# Nanobody swaps against a Lysinibacillus DUF1659 protein

The target is a DUF1659 domain-containing protein from Lysinibacillus.

Target sequence: MANENFLHATLRLKYVEGYNEQNEPTFTTKSYRNIAKTHSVEDLVAVAQGMASLSSQALAGIEKQETSELT

Starting nanobody, numbered sequentially: QVQLVESGGGLVQPGGSLRLSCVASGFTSGVANMNWFRQAPGKEREFVAGVLWLTGITYYADSVKGRFTVSRDDAKNTVYLQMNSLKPEDTGVYYCKRDSVPDDDYLWGQGTQVTVSS

The two are predicted to dock like this:
């Protein structure tokens, strides 16, 4: 029998950094490690949008990366 | 499976208009950005226009600014490219591309041919 044990999660916010010579957007990412397992997707999106409202850069994406071990 | 299908291409006279559609199917995931690229014979794909999903901000290559408009219909999972005042230089295969986070997770459509000639 295999088990999955959660280890940690990281929330990544992708922002528009600028535009290249072809006017295609370029991006930068800010990462927030040690996100608790218990947060809903709705809570994480709300936090990300709140943090983005403080930035002059436009928010382009939100990612949650979870890491687990399999035993 | 998530798929992108472009449609709406065809043959049009210079000065004419076309509207391309890109329909995403099997797509229920979170935020993604949608872009249009084109490729003329013997050339590399070049960026045309796009839209950020979260904000709705649109952006355009200088060669199409003022002539092309990106829009979307979230209920239909569809992104549109309205192409006005078409020029022979706009001829090529038009692709839609879905970007996500992380940046290297791309999905391309199969393309639709646009030919502008008299």

Every structure and outcome here comes from computational prediction, and none has been measured.

## CDR2 and its neighboring loops

The binder's Y59, in CDR2, rests against target Y19 and P25. Is the Y59W mutant worth synthesizing for tighter binding?

Prediction: No, it probably binds worse than the parent sequence, the best design so far. No reliable binding position emerges. Tryptophan's larger ring may not fit where tyrosine sits.

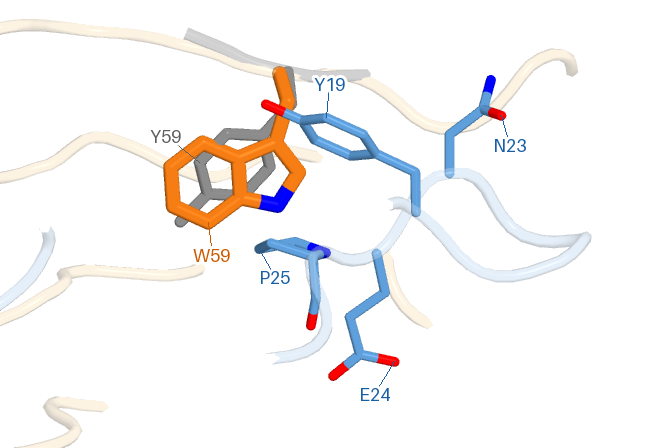
Y59W overlaid on the parent's pose near target Y19 and P25, with the old side chain gray, the new one orange and target residues blue. Dashes in these pictures mark polar contacts in a single prediction; the discussion ignores those that don't recur across predictions.

In the binder's CDR1, N33 hydrogen-bonds to the backbone of target A60. In CDR3, V101 touches target K14, G61 and E63. Suppose N33L and V101F are introduced together. What happens to binding?

Prediction: It likely improves, and this mutant becomes the parent sequence. L33 gives up the hydrogen bond to lie against target F27, while F101 spreads across target R12, K14, I62 and E63. Binder F47 loses touch with target N23, and binder L54 with target G61. Extra nonpolar contact plausibly outweighs these losses, though neither swap can be credited alone.

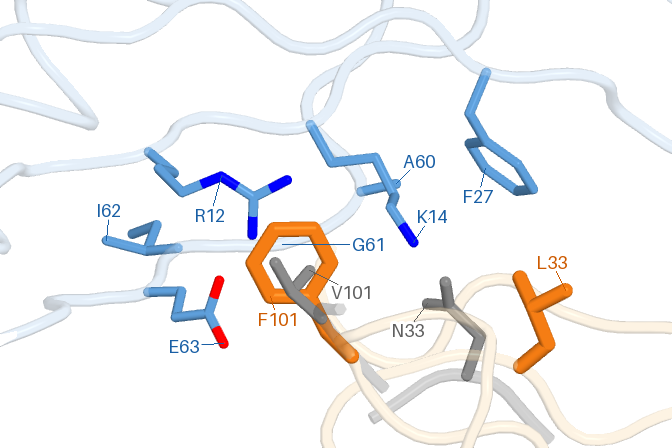
V101F and N33L with target R12, K14, F27, A60, I62 and E63.

The binder's L54, in CDR2, leans on target L59. Does L54P retain, exceed or fall short of the parent's binding?

Prediction: It falls far short. The complex has no dependable arrangement. Proline shortens the side chain's reach and constrains the backbone, either of which could unseat this loop.

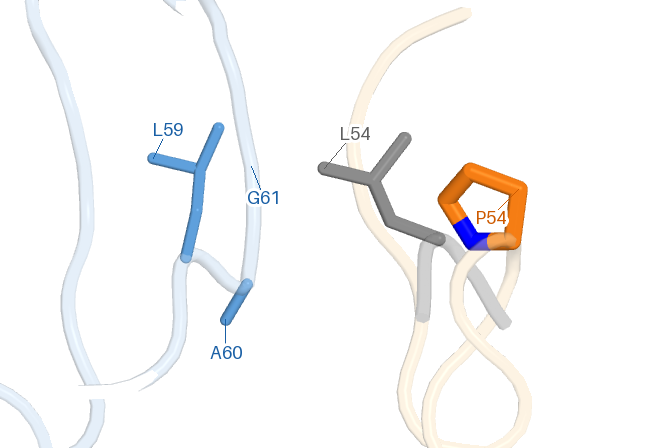
L54P overlaid on the parent's pose beside target L59, A60 and G61.

Y59F removes only the hydroxyl from the binder tyrosine lying against target Y19 and P25. Is it a downgrade?

Prediction: Yes, a large one. The mutant cannot be placed on the target with any certainty. The polar tip seems to matter, but Y59 shows no hydrogen bond to the target that would explain why.

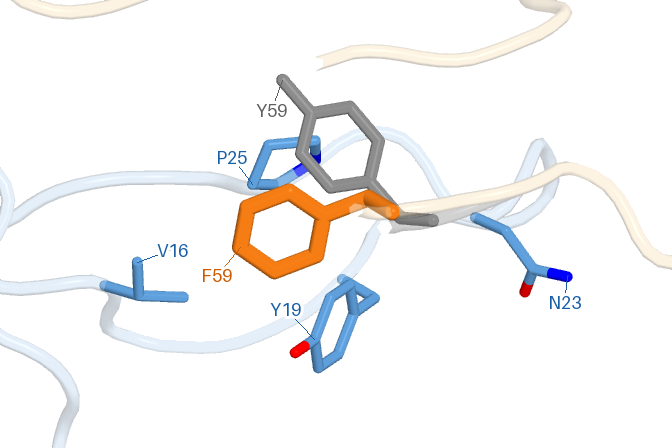
Y59F near target V16, Y19, N23 and P25.

## CDR3 and the target's strands

The next mutant pairs Y59F, beside target Y19 and P25, with F101N, replacing the ring that covers target R12, K14, I62 and E63. Is it worth making?

Prediction: No, it probably binds far worse. Its placement is again uncertain. Y59F alone already brings a large drop, so this says little about asparagine at 101.

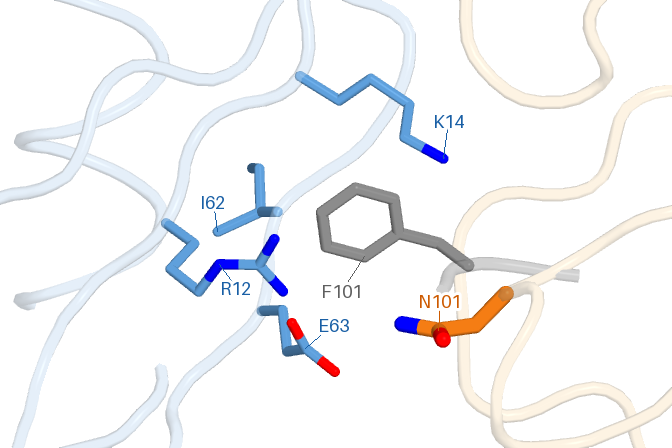
F101N overlaid on the parent's pose among target R12, K14, I62 and E63.

Suppose F101Y adds a hydroxyl to the binder ring lying over target R12, K14, I62 and E63. How does binding respond?

Prediction: It probably weakens. Y101 keeps only the contact with target K14. A hydroxyl needs room and a hydrogen-bonding partner, and this site may not offer them.

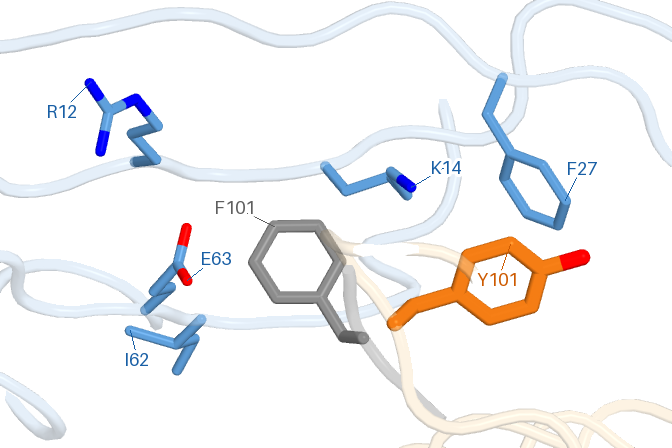
F101Y with target R12, K14, F27, I62 and E63.

The binder's W53, in CDR2, has no consistent target contact, while P102 in CDR3 touches target E63. How does W53F with P102R compare with the parent?

Prediction: It exceeds the parent's binding, and both swaps carry forward. Neither new residue holds a steady contact. Instead, binder F101 shifts from target I62 and E63 toward F27 and A60, and binder L54 regains target G61. Removing a proline may let CDR3 settle differently, but the contacts do not clearly explain the gain or separate the swaps.

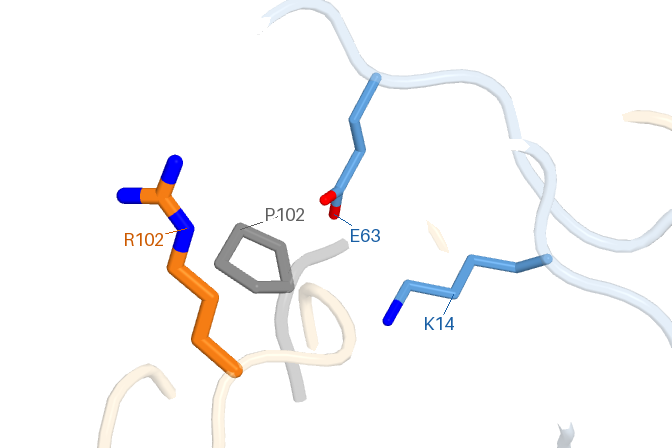
P102R near target K14 and E63.

Binder L33 touches target F27, and F101 now meets target K14, F27, A60 and G61. Should L33F with F101N count as a downgrade?

Prediction: Yes, a severe one. No trustworthy complex emerges. A ring at 33 could crowd the interface, and asparagine at 101 offers much less nonpolar surface. Either could be responsible.

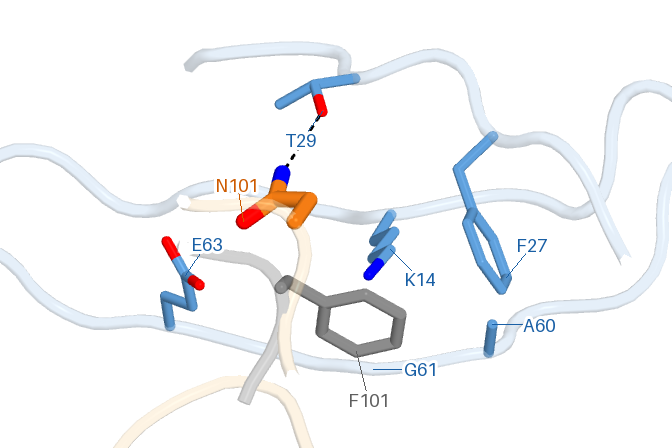
F101N among target K14, F27, A60 and G61.

## Around target F27 and A60

The binder's L52, in CDR2, sits against target F27 and A60. Would L52M be worth synthesizing for a tighter grip?

Prediction: Probably not; binding looks unchanged, and the parent sequence stays. M52 reaches target V16, Y19 and P25 instead. The flexible methionine appears to trade one hydrophobic contact patch for a comparable one.

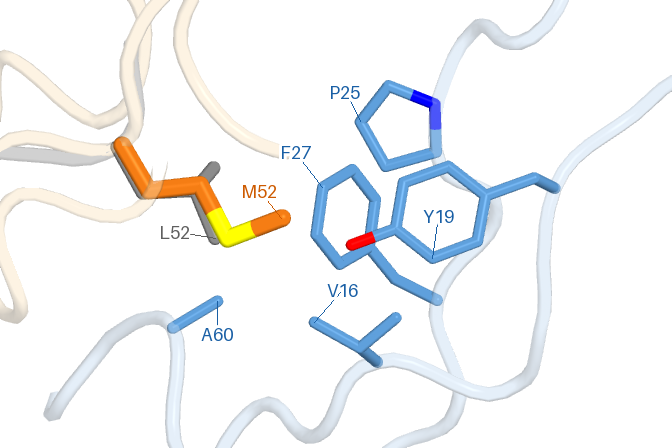
L52M with target V16, Y19, P25, F27 and A60.

The binder's A32, in CDR1, makes no lasting contact with the target. What would A32L do to binding?

Prediction: It likely improves greatly, making this the new parent sequence. L32 reaches target K14, F27 and A60, apparently filling space that alanine leaves empty. Binder F101 leaves target F27 and A60, returns to R12 and I62, and gains a backbone hydrogen bond to K14. Binder L54 loses target G61. Leucine may help both directly and by moving F101 into a better seat.

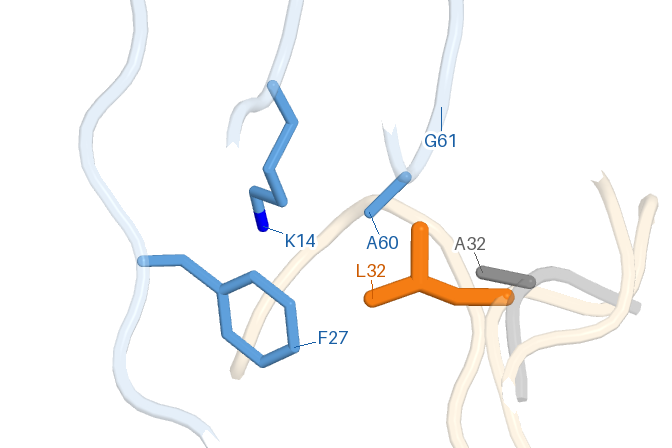
A32L with target K14, F27, A60 and G61.

L32F puts an aromatic ring in place of the binder leucine nestled against target K14, F27 and A60. Does it match, beat or trail the parent?

Prediction: It falls short. F32 keeps no steady hold on the target. The space that suits leucine may be the wrong shape for a broad, rigid ring.

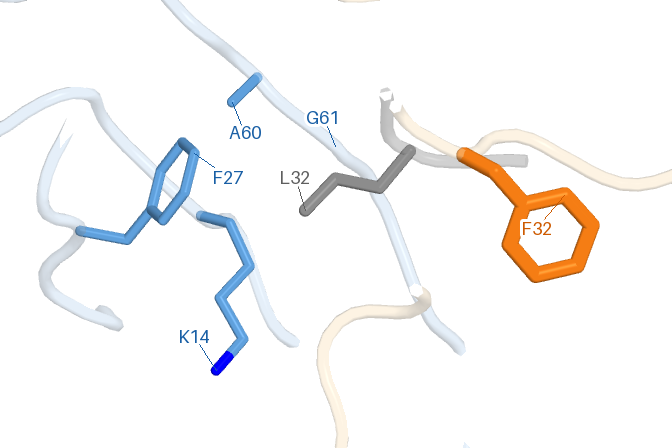
L32F beside target K14, F27, A60 and G61.

Binder L32 meets target K14, F27 and A60. F101 spans target R12, K14 and G61 through E63, with its backbone bonded to K14. Is L32I with F101L a step down?

Prediction: Yes, a big one. I32 keeps target K14 and F27 but misses A60. L101 preserves the backbone bond and touches target G61 and I62, yet no longer lies against R12, K14 or E63. Both replacements are hydrophobic, which suggests shape and reach matter too, though their effects cannot be separated.

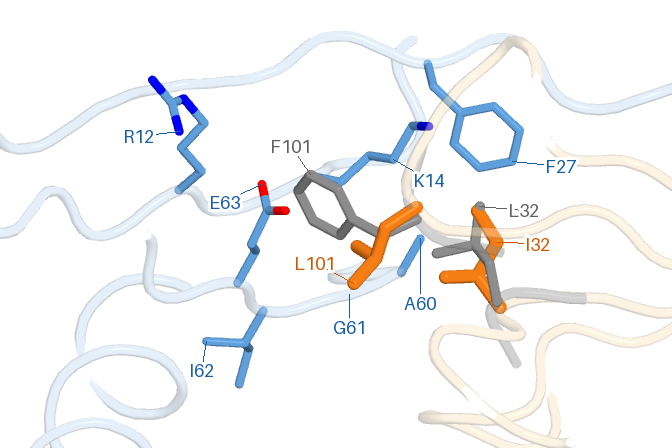
F101L and L32I with target R12, K14, F27 and A60 through E63.

In the current parent, binder L52 contacts target F27. Is L52N worth making?

Prediction: No, it probably binds far worse. The nanobody finds no convincing position on the target. Asparagine is close to leucine in size but polar. Since methionine is tolerated in the earlier parent, nonpolar character looks like the requirement here.

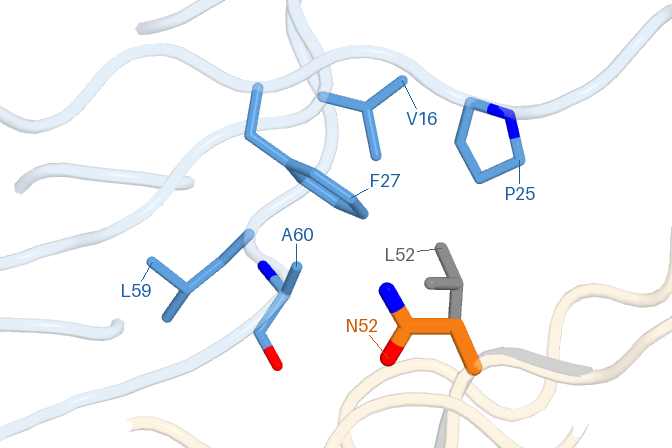
L52N overlaid on the parent's pose near target V16, P25, F27 and A60.

## Across the three binding loops

Binder L54 rests on target L59 and A60, while F101 covers target R12, K14 and G61 through E63. Suppose L54W and F101D arrive together. What happens?

Prediction: Binding probably weakens sharply. W54 keeps the old contacts and adds target V45 and I62, but D101 retains only the backbone bond to target K14. Aspartate might seem a natural partner for target R12 and K14, yet no salt bridge appears. Losing the ring is a plausible cause, although W54 is not tested alone.

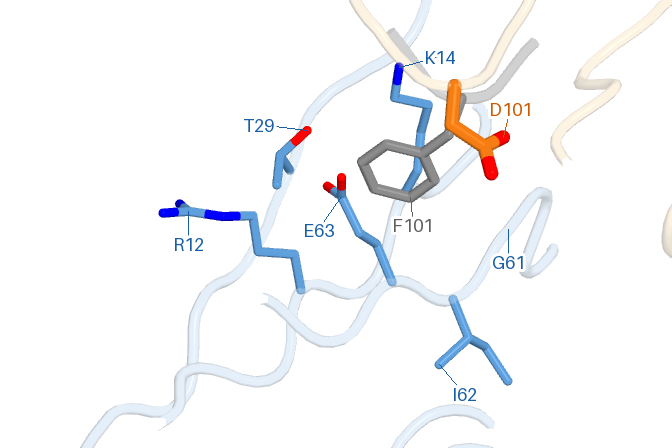
F101D among target R12, K14, G61, I62 and E63.

Binder L32 fits against target K14, F27 and A60, and I57 in CDR2 only grazes target Y19 and A58. Where does L32Y with I57L stand against the parent?

Prediction: It falls far short. Y32 touches only target F27, L57 grazes the same residues as before, and binder L52 picks up target A60. The result with L32F makes the ring at 32 the likelier problem, but I57L may contribute.

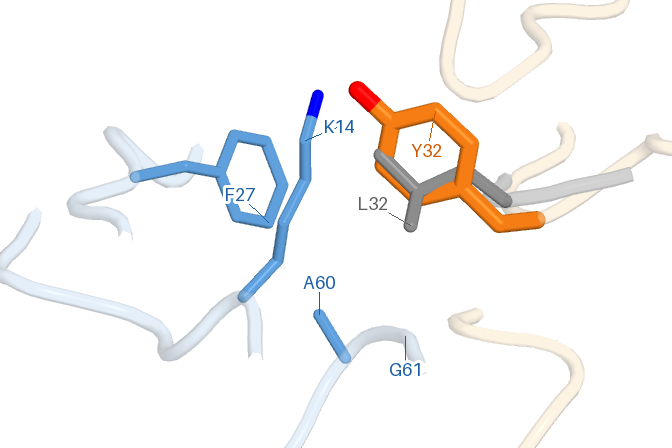
L32Y with target K14, F27, A60 and G61.

L32G removes the binder side chain facing target K14, F27 and A60, while Y59N replaces the ring against target Y19 and P25. Is the pair a downgrade?

Prediction: Yes, a steep one. The binding arrangement becomes uncertain. Both swaps remove contact surface, and glycine may also loosen CDR1.

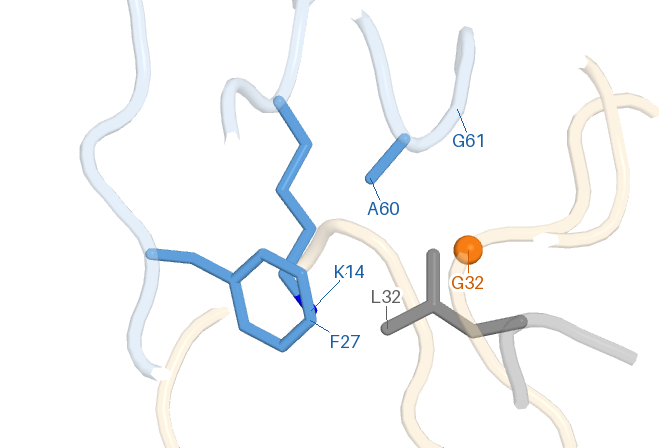
L32G near target K14, F27, A60 and G61.

Now Y59N alone replaces the binder tyrosine against target Y19 and P25. Is this mutant worth synthesizing?

Prediction: No, it probably binds worse. N59 keeps target Y19 but loses P25, presumably for lack of reach. Binder L33 picks up target P25, and binder F47 meets target Q22. The drop is smaller than with the pair, suggesting that L32G carries its own cost there.

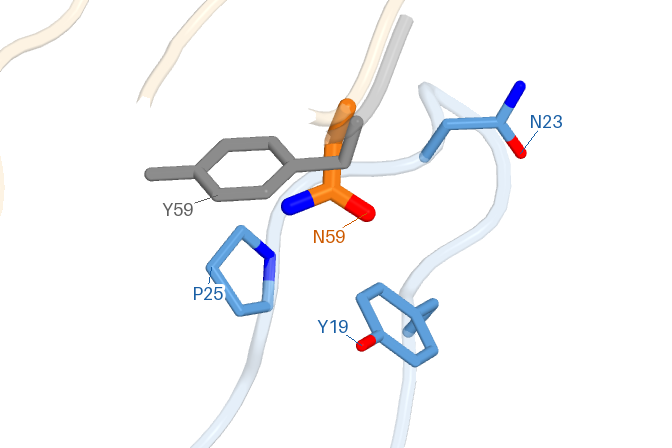
Y59N with target Y19, N23 and P25.

Suppose Y59M replaces the binder ring on target Y19 and P25, and F101K replaces the one over target R12, K14 and G61 through E63. What becomes of binding?

Prediction: It probably weakens greatly. No credible docking position emerges. Both rings give way to flexible chains, and the lysine brings positive charge near target R12 and K14. The blame cannot be assigned to either swap alone.

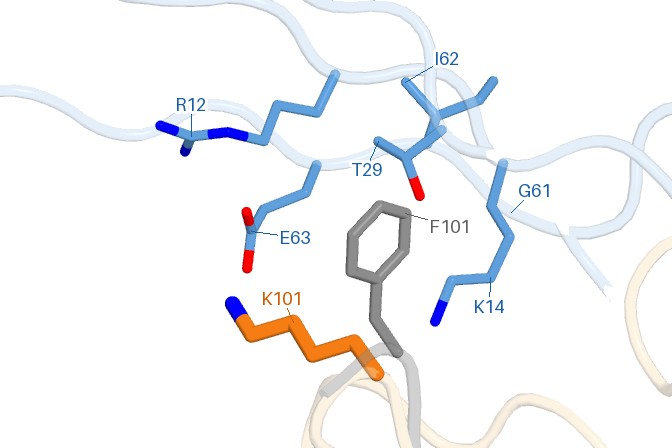
F101K overlaid on the parent's pose among target R12, K14, G61, I62 and E63.

## What this target wants from a binder

The best design combines A32L, N33L, W53F, V101F and P102R. It is predicted to bind far better than the starting nanobody, with a confidently modelled interface.

Final sequence: QVQLVESGGGLVQPGGSLRLSCVASGFTSGVLLMNWFRQAPGKEREFVAGVLFLTGITYYADSVKGRFTVSRDDAKNTVYLQMNSLKPEDTGVYYCKRDSFRDDDYLWGQGTQVTVSS

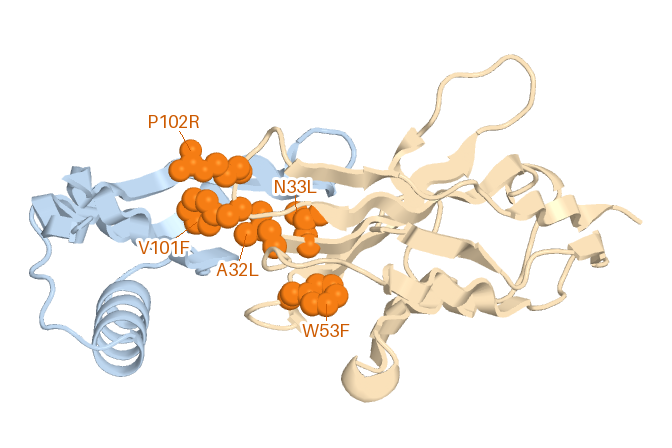
The final complex, with the target pale blue, the binder pale orange and side chains that differ from the start as orange spheres.

The predictions favor a cluster of nonpolar side chains around target F27. Leucine at binder position 32 gives the clearest single gain, bridging target K14, F27 and A60. L33 and L52 also meet target F27, and methionine looks tolerable at 52. Nearby, binder L54 covers target L59 and A60.

They also favor phenylalanine at binder position 101, across target R12, K14 and G61 through E63, and tyrosine at 59, against target Y19 and P25. Even exchanging one of these aromatics for the other lowers predicted binding.

Polar contacts complete the modelled interface. Binder D103 forms a salt bridge with target K14, while the Y60 backbone and D62, both in the binder's framework, hydrogen-bond to target N23. Framework F47 touches target E24. These positions are never swapped, so their importance is untested.

The predictions argue against rings at binder position 32, asparagine at 52, proline at 54 and every tested replacement of Y59. Smaller or charged residues in place of F101 also fare poorly, though only in combination with other swaps. Overall, they favor side chains shaped to fit each site over simply adding bulk or charge.